The target is a cupin domain-containing protein from Gammaproteobacteria.

Target sequence: MTVIIKRQATPEEQQASQHWALWESGETDRFAYQYDQDVQFVVQSGEAVIHSPGNPPVAIAAGNHVTIRKGVDGLWAIRTPVVNRYQYL

Starting binder sequence: GESPFEQAMRVLRELVANRDKRSKAEMLRIIKELMREMHRLGGQGSPEADAFNAEANAVARLVRAMPQ

Computed backbone of the complex, before any changes:
């Protein structure tokens, strides 16, 4: 079962995401987060790799739509500061 | 009582109030570590985490604009 799902956002998703909450990685270059809800986001700018135990790393960049499922123990390695538009499901 | 995000907001205010007491590099390091911990607690979001992130980013922009 794929627990982090990355693809290119559709134009419709890019438009819809403009009303989602904004998140910035800011000054930090890595962080851990345990997901207790499914989340989707569209990357607005920046690049990162999301690691999780037992799964291949997932590189993300501007224009990607990403879903992370509940239960993932994520470790984000920020390559350039990331800005996301996100929505919990 | 006070949430970790409220405590972190006080740290940011202290950092700004005492900005003449630290180098730019030291202030950015403090903000970086604080954001790492707050991301660990809040991820991509709650209203409290989002408020902290907005303030932390504003303080970082102010600090980056300071002379060395």
């Amino acid at each position: 079962m794929t627990v982090i799902i990355k693809r290119q956002a559709t134009p419709e998703e890019q438009q819809a995401s403009q009303h989602w909450a904004l998140w910035e990685s800011g000054e930090t270059d890595r962080f851990a987060y345990q997901y207790d809800q499914d989340v989707q986001f569209v990357v607005q700018s920046g690049e990162a790799v999301i690691h999780s135990p037992g799964n291949p790393p997932v590189a993300i960049a501007a224009g990607n739509h990403v879903t992370i499922r509940k239960g993932v123990d994520g470790l984000w390695a920020i390559r350039t500061p990331v800005v996301n538009r996100y929505q919990y499901l | 009582g006070e949430s970790p995000f409220e405590q972190a907001m006080r740290v940011l205010r202290e950092l700004v109030a005492n900005r003449d007491k630290r180098s730019k590099a030291e202030m950015l390091r403090i903000i970086k570590e604080l954001m790492r911990e707050m991301h660990r607690l809040g991820g991509q979001g709650s209203p409290e985490a989002d408020a902290f992130n907005a303030e932390a980013n504003a303080v970082a922009r102010l600090v980056r604009a300071m002379p060395q």

All structures and binding effects described here are computed predictions, not measurements.

## Design 1: G45A

Problem: Binder loop residue Gly45 grazes target Tyr86 and Tyr88. What does G45A do?

Solution: It is predicted to be deleterious, and the starting sequence remains the working design. No reliable binding mode emerges, perhaps because the loop needs glycine's backbone freedom.

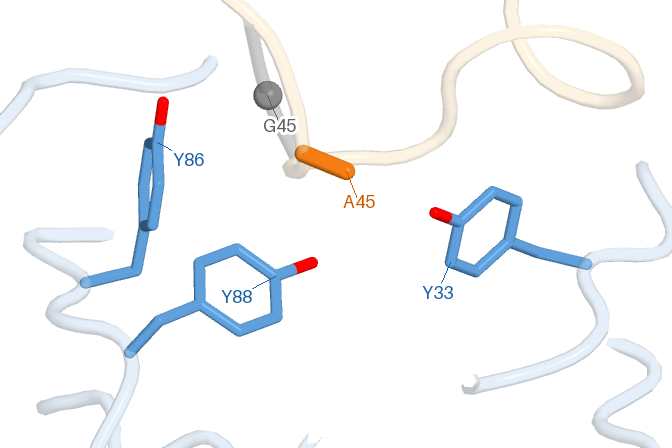
G45A near target Tyr33, Tyr86 and Tyr88, with the old residue gray, the new one orange and the target's residues blue. Each close-up shows one of several predicted models, with close polar atoms joined by dashes; the text goes by what most predictions agree on, which may be fewer bonds.

## Design 2: R36Q

Problem: In binder helix 2, Arg36 forms a salt bridge with target Asp29 and contacts Arg30 and Phe31. How does R36Q fare?

Solution: The substitution is predicted to be neutral and is not kept. Gln36 packs against target Thr28, Arg30 and Phe31 and makes a backbone hydrogen bond to Thr28, so the salt bridge seems dispensable.

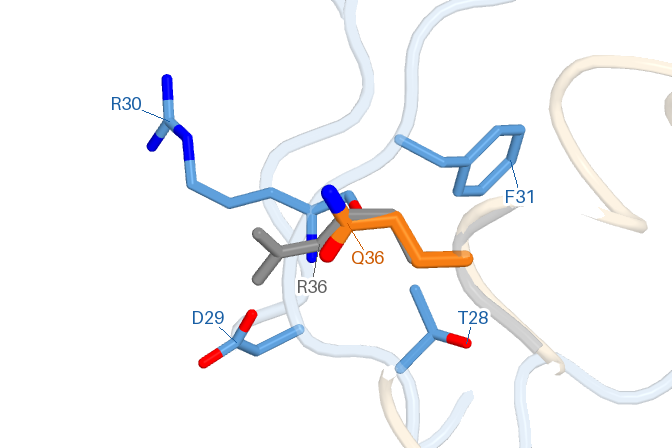
R36Q beside target Thr28, Asp29, Arg30 and Phe31.

## Design 3: M35K, H39F, G43V

Problem: In helix 2, Met35 rests on target Gly26 and Glu27, and His39 on Trp23, Ser25, Thr28 and Phe31. The binder's Gly43 backbone hydrogen-bonds to Trp23. What follows from M35K, H39F and G43V?

Solution: The design scores far below the working design and cannot be placed reliably. Lysine's charge or valine's branching may interfere, but neither is tested alone.

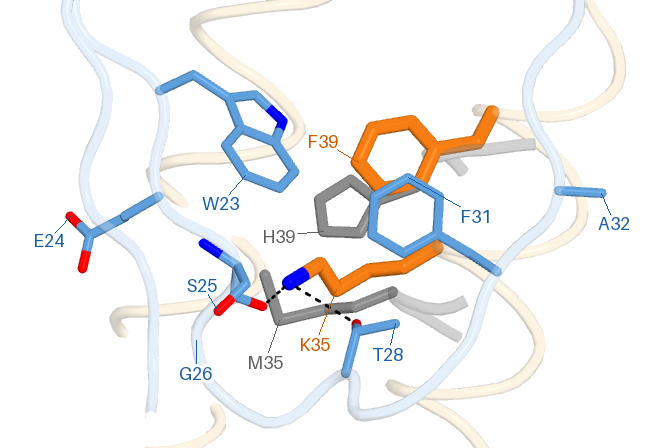
H39F and M35K near target Trp23, Ser25, Gly26 and Phe31.

## Design 4: R40I

Problem: Arg40 in helix 2 only brushes target Ala32 and Tyr33. Does R40I matter?

Solution: The predicted effect is neutral, and Arg40 stays. Ile40 makes the same marginal contact, suggesting that neither side chain contributes much.

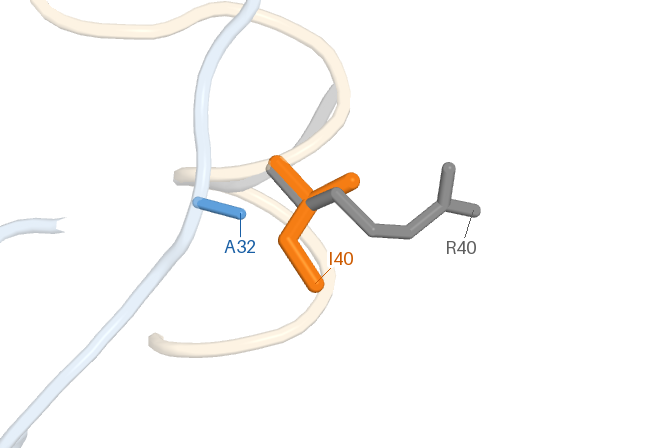
R40I beside target Ala32.

## Design 5: R61E

Problem: Arg61 in binder helix 3 lies just within reach of target Glu24. What does R61E do?

Solution: The charge reversal is predicted to be deleterious. The complex becomes uncertain, plausibly because the two glutamates repel.

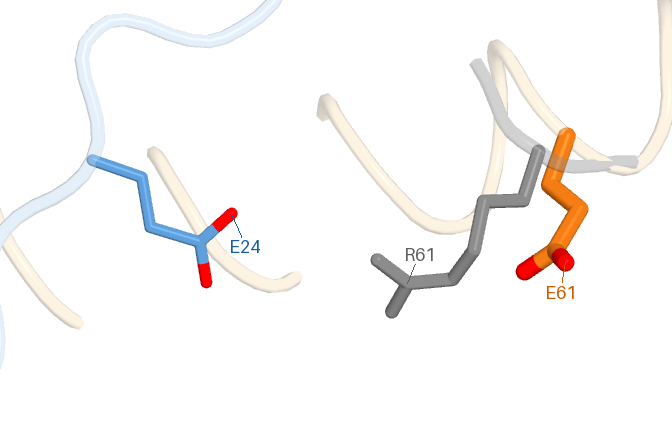
R61E beside target Glu24.

## Design 6: I31T, A60L, R64E

Problem: Ile31 in helix 2 and Ala60 in helix 3 touch target Glu27, which pairs with binder Arg64. How do I31T, A60L and R64E fare?

Solution: Together they are predicted to be strongly deleterious, leaving no dependable pose. Repulsion between Glu64 and target Glu27 is a likely contributor, though the other substitutions may share the blame.

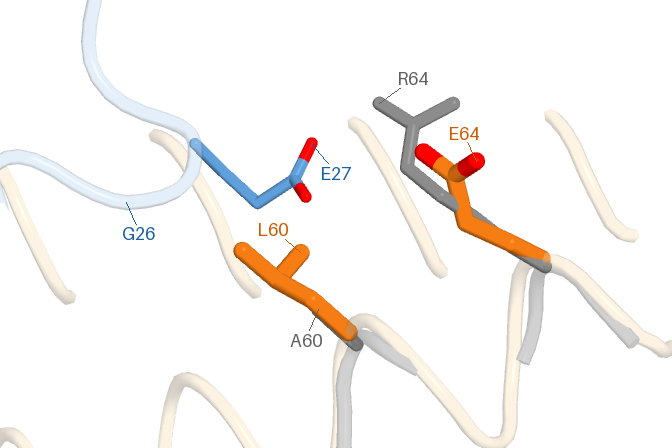
R64E and A60L laid onto the earlier design's pose, near target Gly26 and Glu27.

## Design 7: G43I, D50L, N57H

Problem: Loop residue Gly43 and helix 3 residues Asp50 and Asn57 hydrogen-bond to target Trp23, Tyr86 and Glu24, respectively. What happens with G43I, D50L and N57H?

Solution: This combination scores far below the working design. Its placement is unresolved, so loop crowding and lost hydrogen bonds are only possible causes.

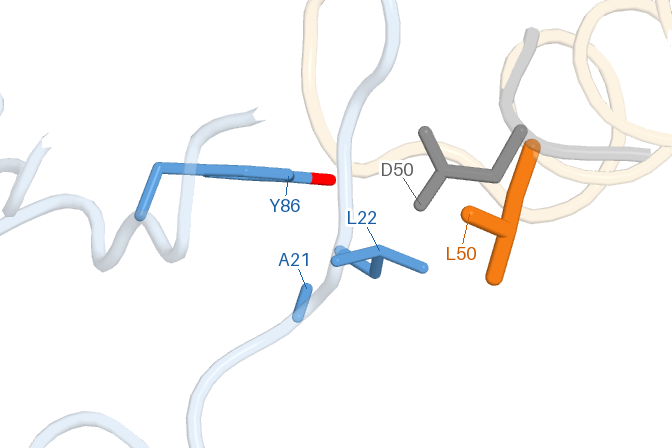
D50L laid onto the earlier design's pose, near target Ala21, Leu22 and Tyr86.

## Design 8: R40E, Q44M

Problem: Binder Arg40 skims target Ala32 and Tyr33, while loop residue Gln44 contacts target Trp23, Trp76, Asn84 and Tyr86. What do R40E and Q44M do?

Solution: The pair is predicted to be beneficial and enters the working design. Glu40 packs against target Phe31 and Ala32 and hydrogen-bonds to the Ala32 backbone. Met44 additionally reaches target Val39 and Phe41, a nonpolar patch that plausibly suits methionine. Either substitution could supply the gain.

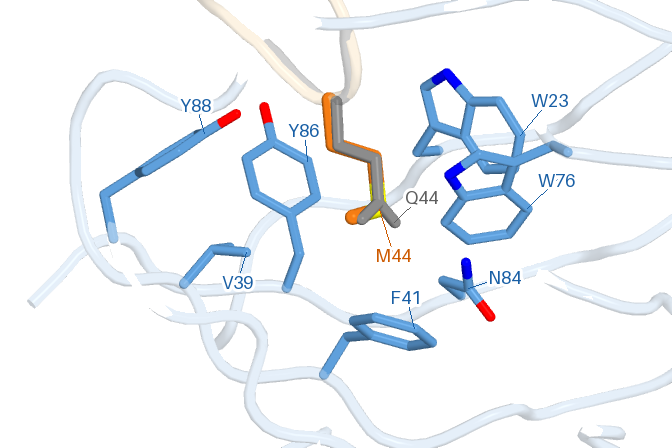
Q44M among target Trp23, Val39, Phe41, Trp76 and Tyr86.

## Design 9: H39S, R64Y

Problem: Binder His39 nestles among target Trp23, Ser25, Thr28 and Phe31, and binder Arg64 pairs with Glu27. How do H39S and R64Y fare?

Solution: They score far below the working design, without a convincing complex. Losing the ring's packing, the salt bridge or both may be responsible.

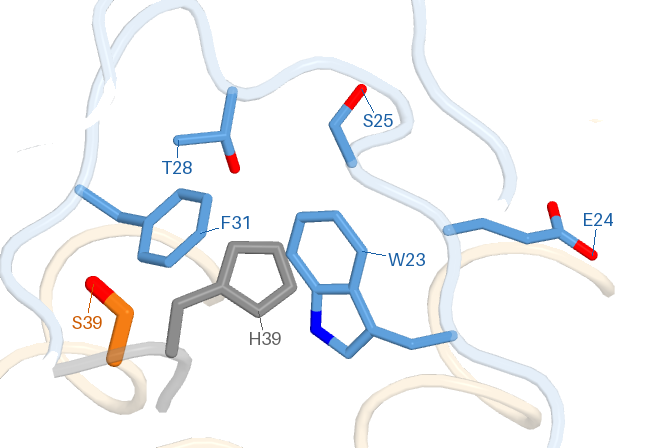
H39S among target Trp23, Ser25, Thr28 and Phe31.

## Design 10: S46M, D50I

Problem: Binder loop residue Ser46 grazes target Tyr86, to which binder Asp50 hydrogen-bonds. What follows from S46M and D50I?

Solution: The predicted effect is deleterious. Met46 finds no stable partner, Ile50 merely brushes Tyr86, and binder Gly43 loses its bond to target Trp23. The nonpolar side chains apparently gain too little packing to offset the lost bonds.

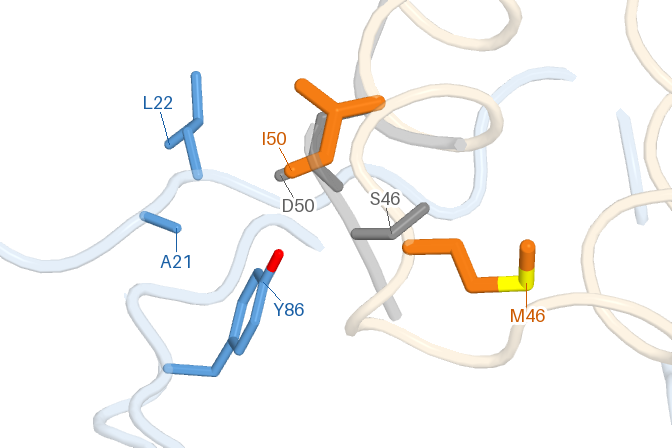
D50I and S46M near target Ala21, Leu22 and Tyr86.

## Design 11: H39Y

Problem: Binder His39 hydrogen-bonds to target Trp23 and the Ser25 backbone, while also touching Thr28 and Phe31. What does H39Y do?

Solution: It is predicted to be strongly beneficial and joins the working design. Tyr39 keeps the same packing partners and hydrogen-bonds to the backbone of target Glu24 and Ser25. Its larger ring probably fills the site better. Binder Met44 also trades target Val39 and Phe41 for Tyr33.

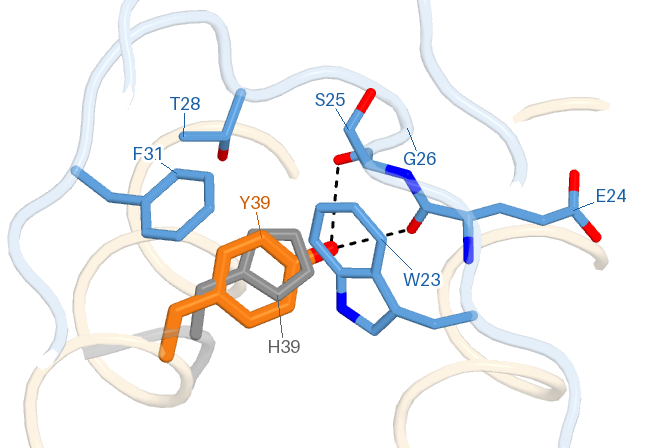
H39Y among target Trp23, Glu24, Ser25, Thr28 and Phe31.

## Design 12: I31H

Problem: Binder Ile31 leans against target Glu27. How does I31H fare?

Solution: It scores far below the working design. His31 still touches Glu27, and binder Met35 loses contact with target Gly26, which hardly explains so large a drop.

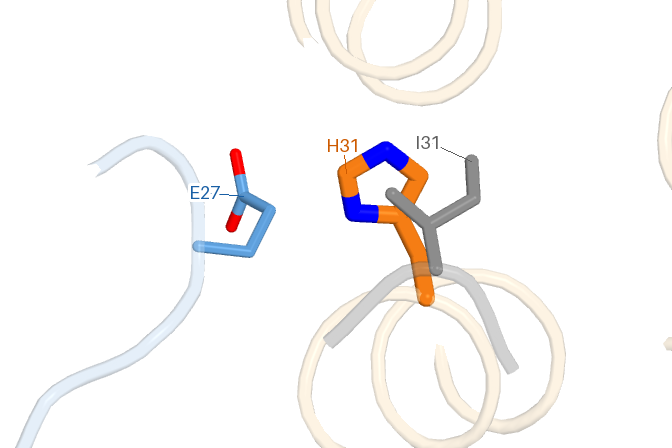
I31H beside target Glu27.

## Design 13: R36Y, G42F

Problem: Binder Arg36 now contacts target Thr28 and Phe31, and loop residue Gly42 skims target Tyr33. What happens with R36Y and G42F?

Solution: The pair is predicted to be strongly deleterious. Tyr36 hydrogen-bonds to target Asp29 and the Arg30 backbone, but Phe42 makes no lasting contact and binder Tyr39 loses its bonds to the target backbone. The added bulk may shift helix 2.

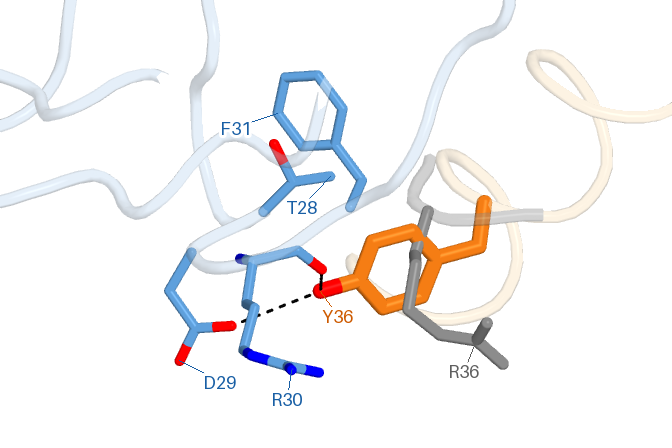
R36Y beside target Thr28, Asp29, Arg30 and Phe31.

## Design 14: E40S

Problem: Binder Glu40 lies against target Phe31 and Ala32, hydrogen-bonding to the latter's backbone. What does E40S do?

Solution: The result scores far below the working design. Ser40 scarcely reaches Ala32 and is probably too short to replace glutamate's packing and hydrogen bond.

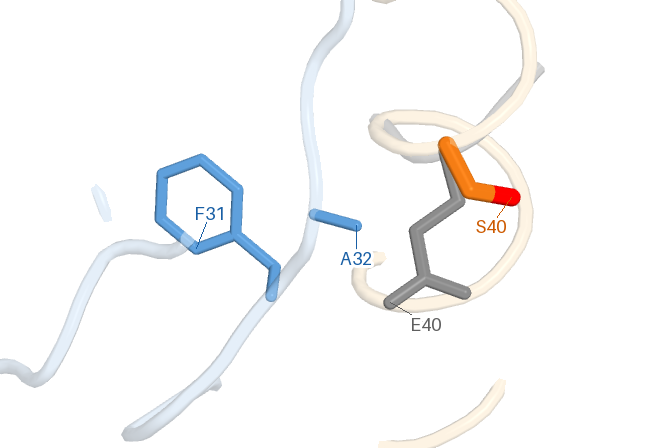
E40S beside target Phe31 and Ala32.

## Design 15: I31L

Problem: Binder Ile31 still rests on target Glu27. Does moving its branch point with I31L matter?

Solution: The substitution is predicted to be beneficial and is carried forward. Leu31 keeps that contact, while binder Lys32 and Met35 gain packing against target Thr28 and binder Arg36 loses it. Leucine's greater helix propensity may help seat helix 2.

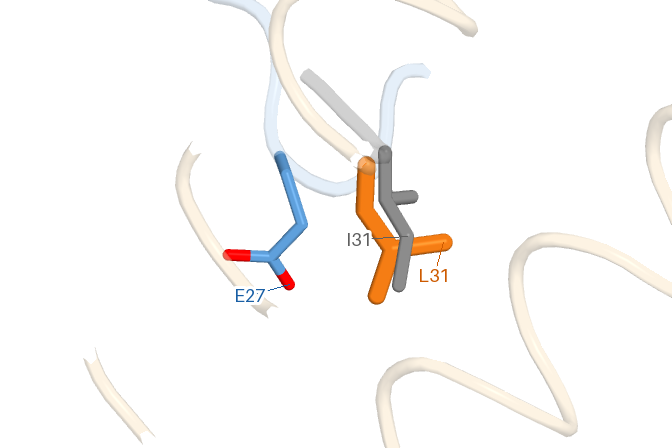
I31L beside target Glu27.

## Design 16: E40I, R64H

Problem: Binder Glu40 hydrogen-bonds to the target's Ala32 backbone, and binder Arg64 pairs with Glu27. How do E40I and R64H fare?

Solution: They are predicted to be strongly deleterious, and no trustworthy pose appears. Isoleucine's side chain cannot hydrogen-bond and histidine is mostly uncharged, so both polar links are probably lost.

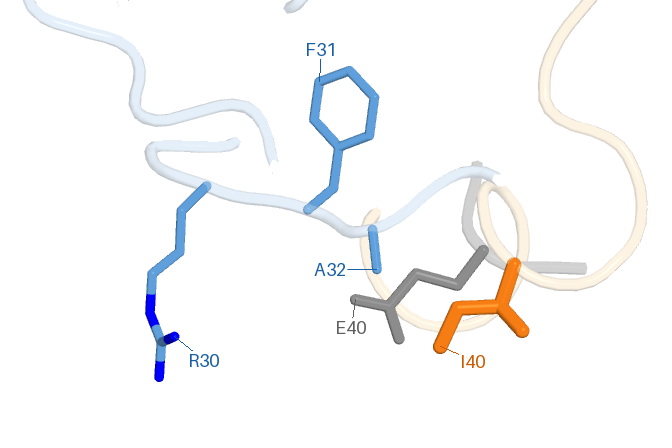
E40I near target Arg30, Phe31 and Ala32.

## Design 17: N53W

Problem: Asn53 in helix 3 touches target Trp23 and hydrogen-bonds to the Glu24 backbone. What does N53W do?

Solution: The design scores far below the working design and finds no settled position. Tryptophan likely cannot reproduce the hydrogen bond and may crowd the target strand.

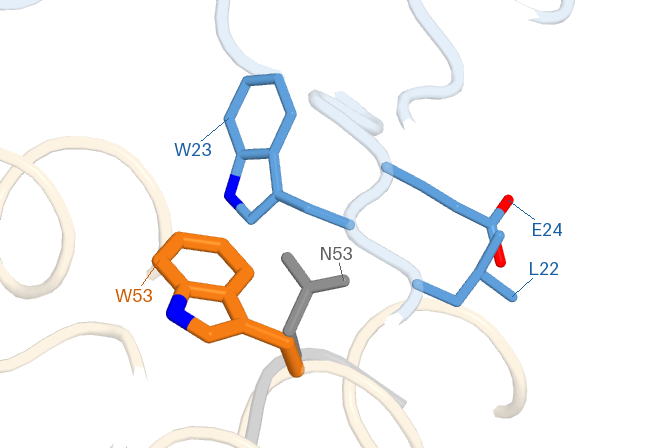
N53W laid onto the earlier design's pose, near target Leu22, Trp23 and Glu24.

## Design 18: R36T, Y39F, D50Q

Problem: Binder Arg36 now only grazes target Thr28, Arg30 and Phe31. Binder Tyr39 hydrogen-bonds to the Glu24 and Ser25 backbone, and binder Asp50 to Tyr86. What follows from R36T, Y39F and D50Q?

Solution: This design scores above the working design and replaces it. Phe39 loses those hydrogen bonds but still packs against target Trp23, Ser25, Thr28 and Phe31, while Thr36 and Gln50 make only glancing contacts. Binder Gly43 and Met44 gain backbone hydrogen bonds to target Tyr33 and Tyr86, respectively. The ring at 39 seems to matter more than the hydroxyl, though no single substitution can be credited.

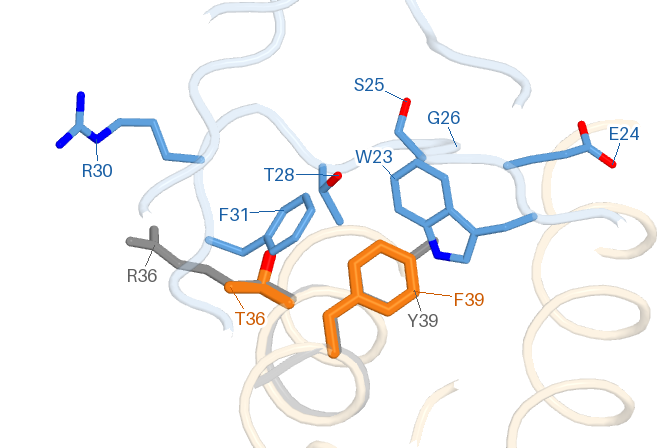
Y39F and R36T near target Trp23, Ser25, Thr28, Arg30 and Phe31.

## Design 19: N53L

Problem: Binder Asn53 still contacts target Trp23 and the Glu24 backbone. How does N53L, a substitution of similar size, fare?

Solution: It is predicted to be strongly deleterious. Leu53 keeps the Trp23 packing but loses the hydrogen bond, and binder Asn57 and Arg61 lose their bonds to Glu24 too. Asparagine's amide may hold helix 3 in register.

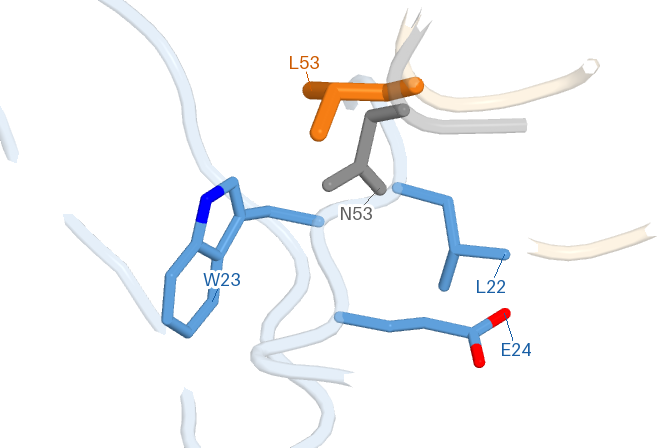
N53L beside target Leu22, Trp23 and Glu24.

## What this target wants

Design 18 is the best overall and scores far above the start, carrying I31L, R36T, H39F, R40E, Q44M and D50Q.

Final sequence: GESPFEQAMRVLRELVANRDKRSKAEMLRILKELMTEMFELGGMGSPEAQAFNAEANAVARLVRAMPQ

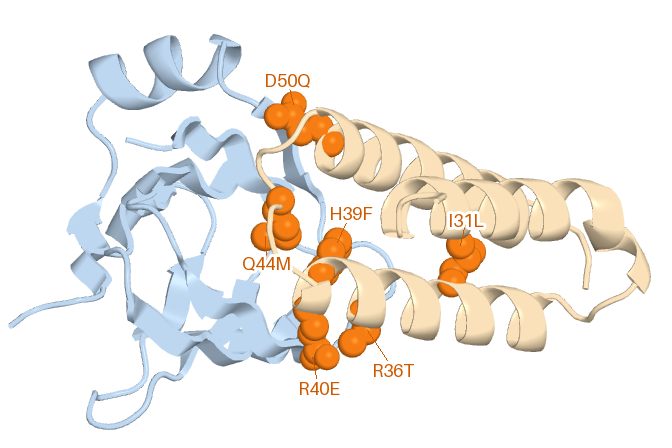
The final complex, with the target pale blue, the binder pale orange and side chains that differ from the start as orange spheres.

In binder helix 2, the predictions favor tyrosine or phenylalanine at 39 against target Trp23 and Phe31, glutamate at 40 reaching the target's Ala32 backbone, and leucine at 31. Position 36 tolerates smaller polar residues. In the loop, they favor Met44, introduced alongside Glu40, with the neighboring glycines retained. In helix 3, they favor asparagine at 53 for the target's Glu24 backbone, and arginines at 61 and 64 facing target Glu24 and Glu27.

The predictions disfavor acidic residues opposite those glutamates, hydrophobic replacements at 53, serine at 40, histidine at 31 and added bulk at the loop glycines. The evidence for positions 42, 43 and 64 comes only from combined substitutions.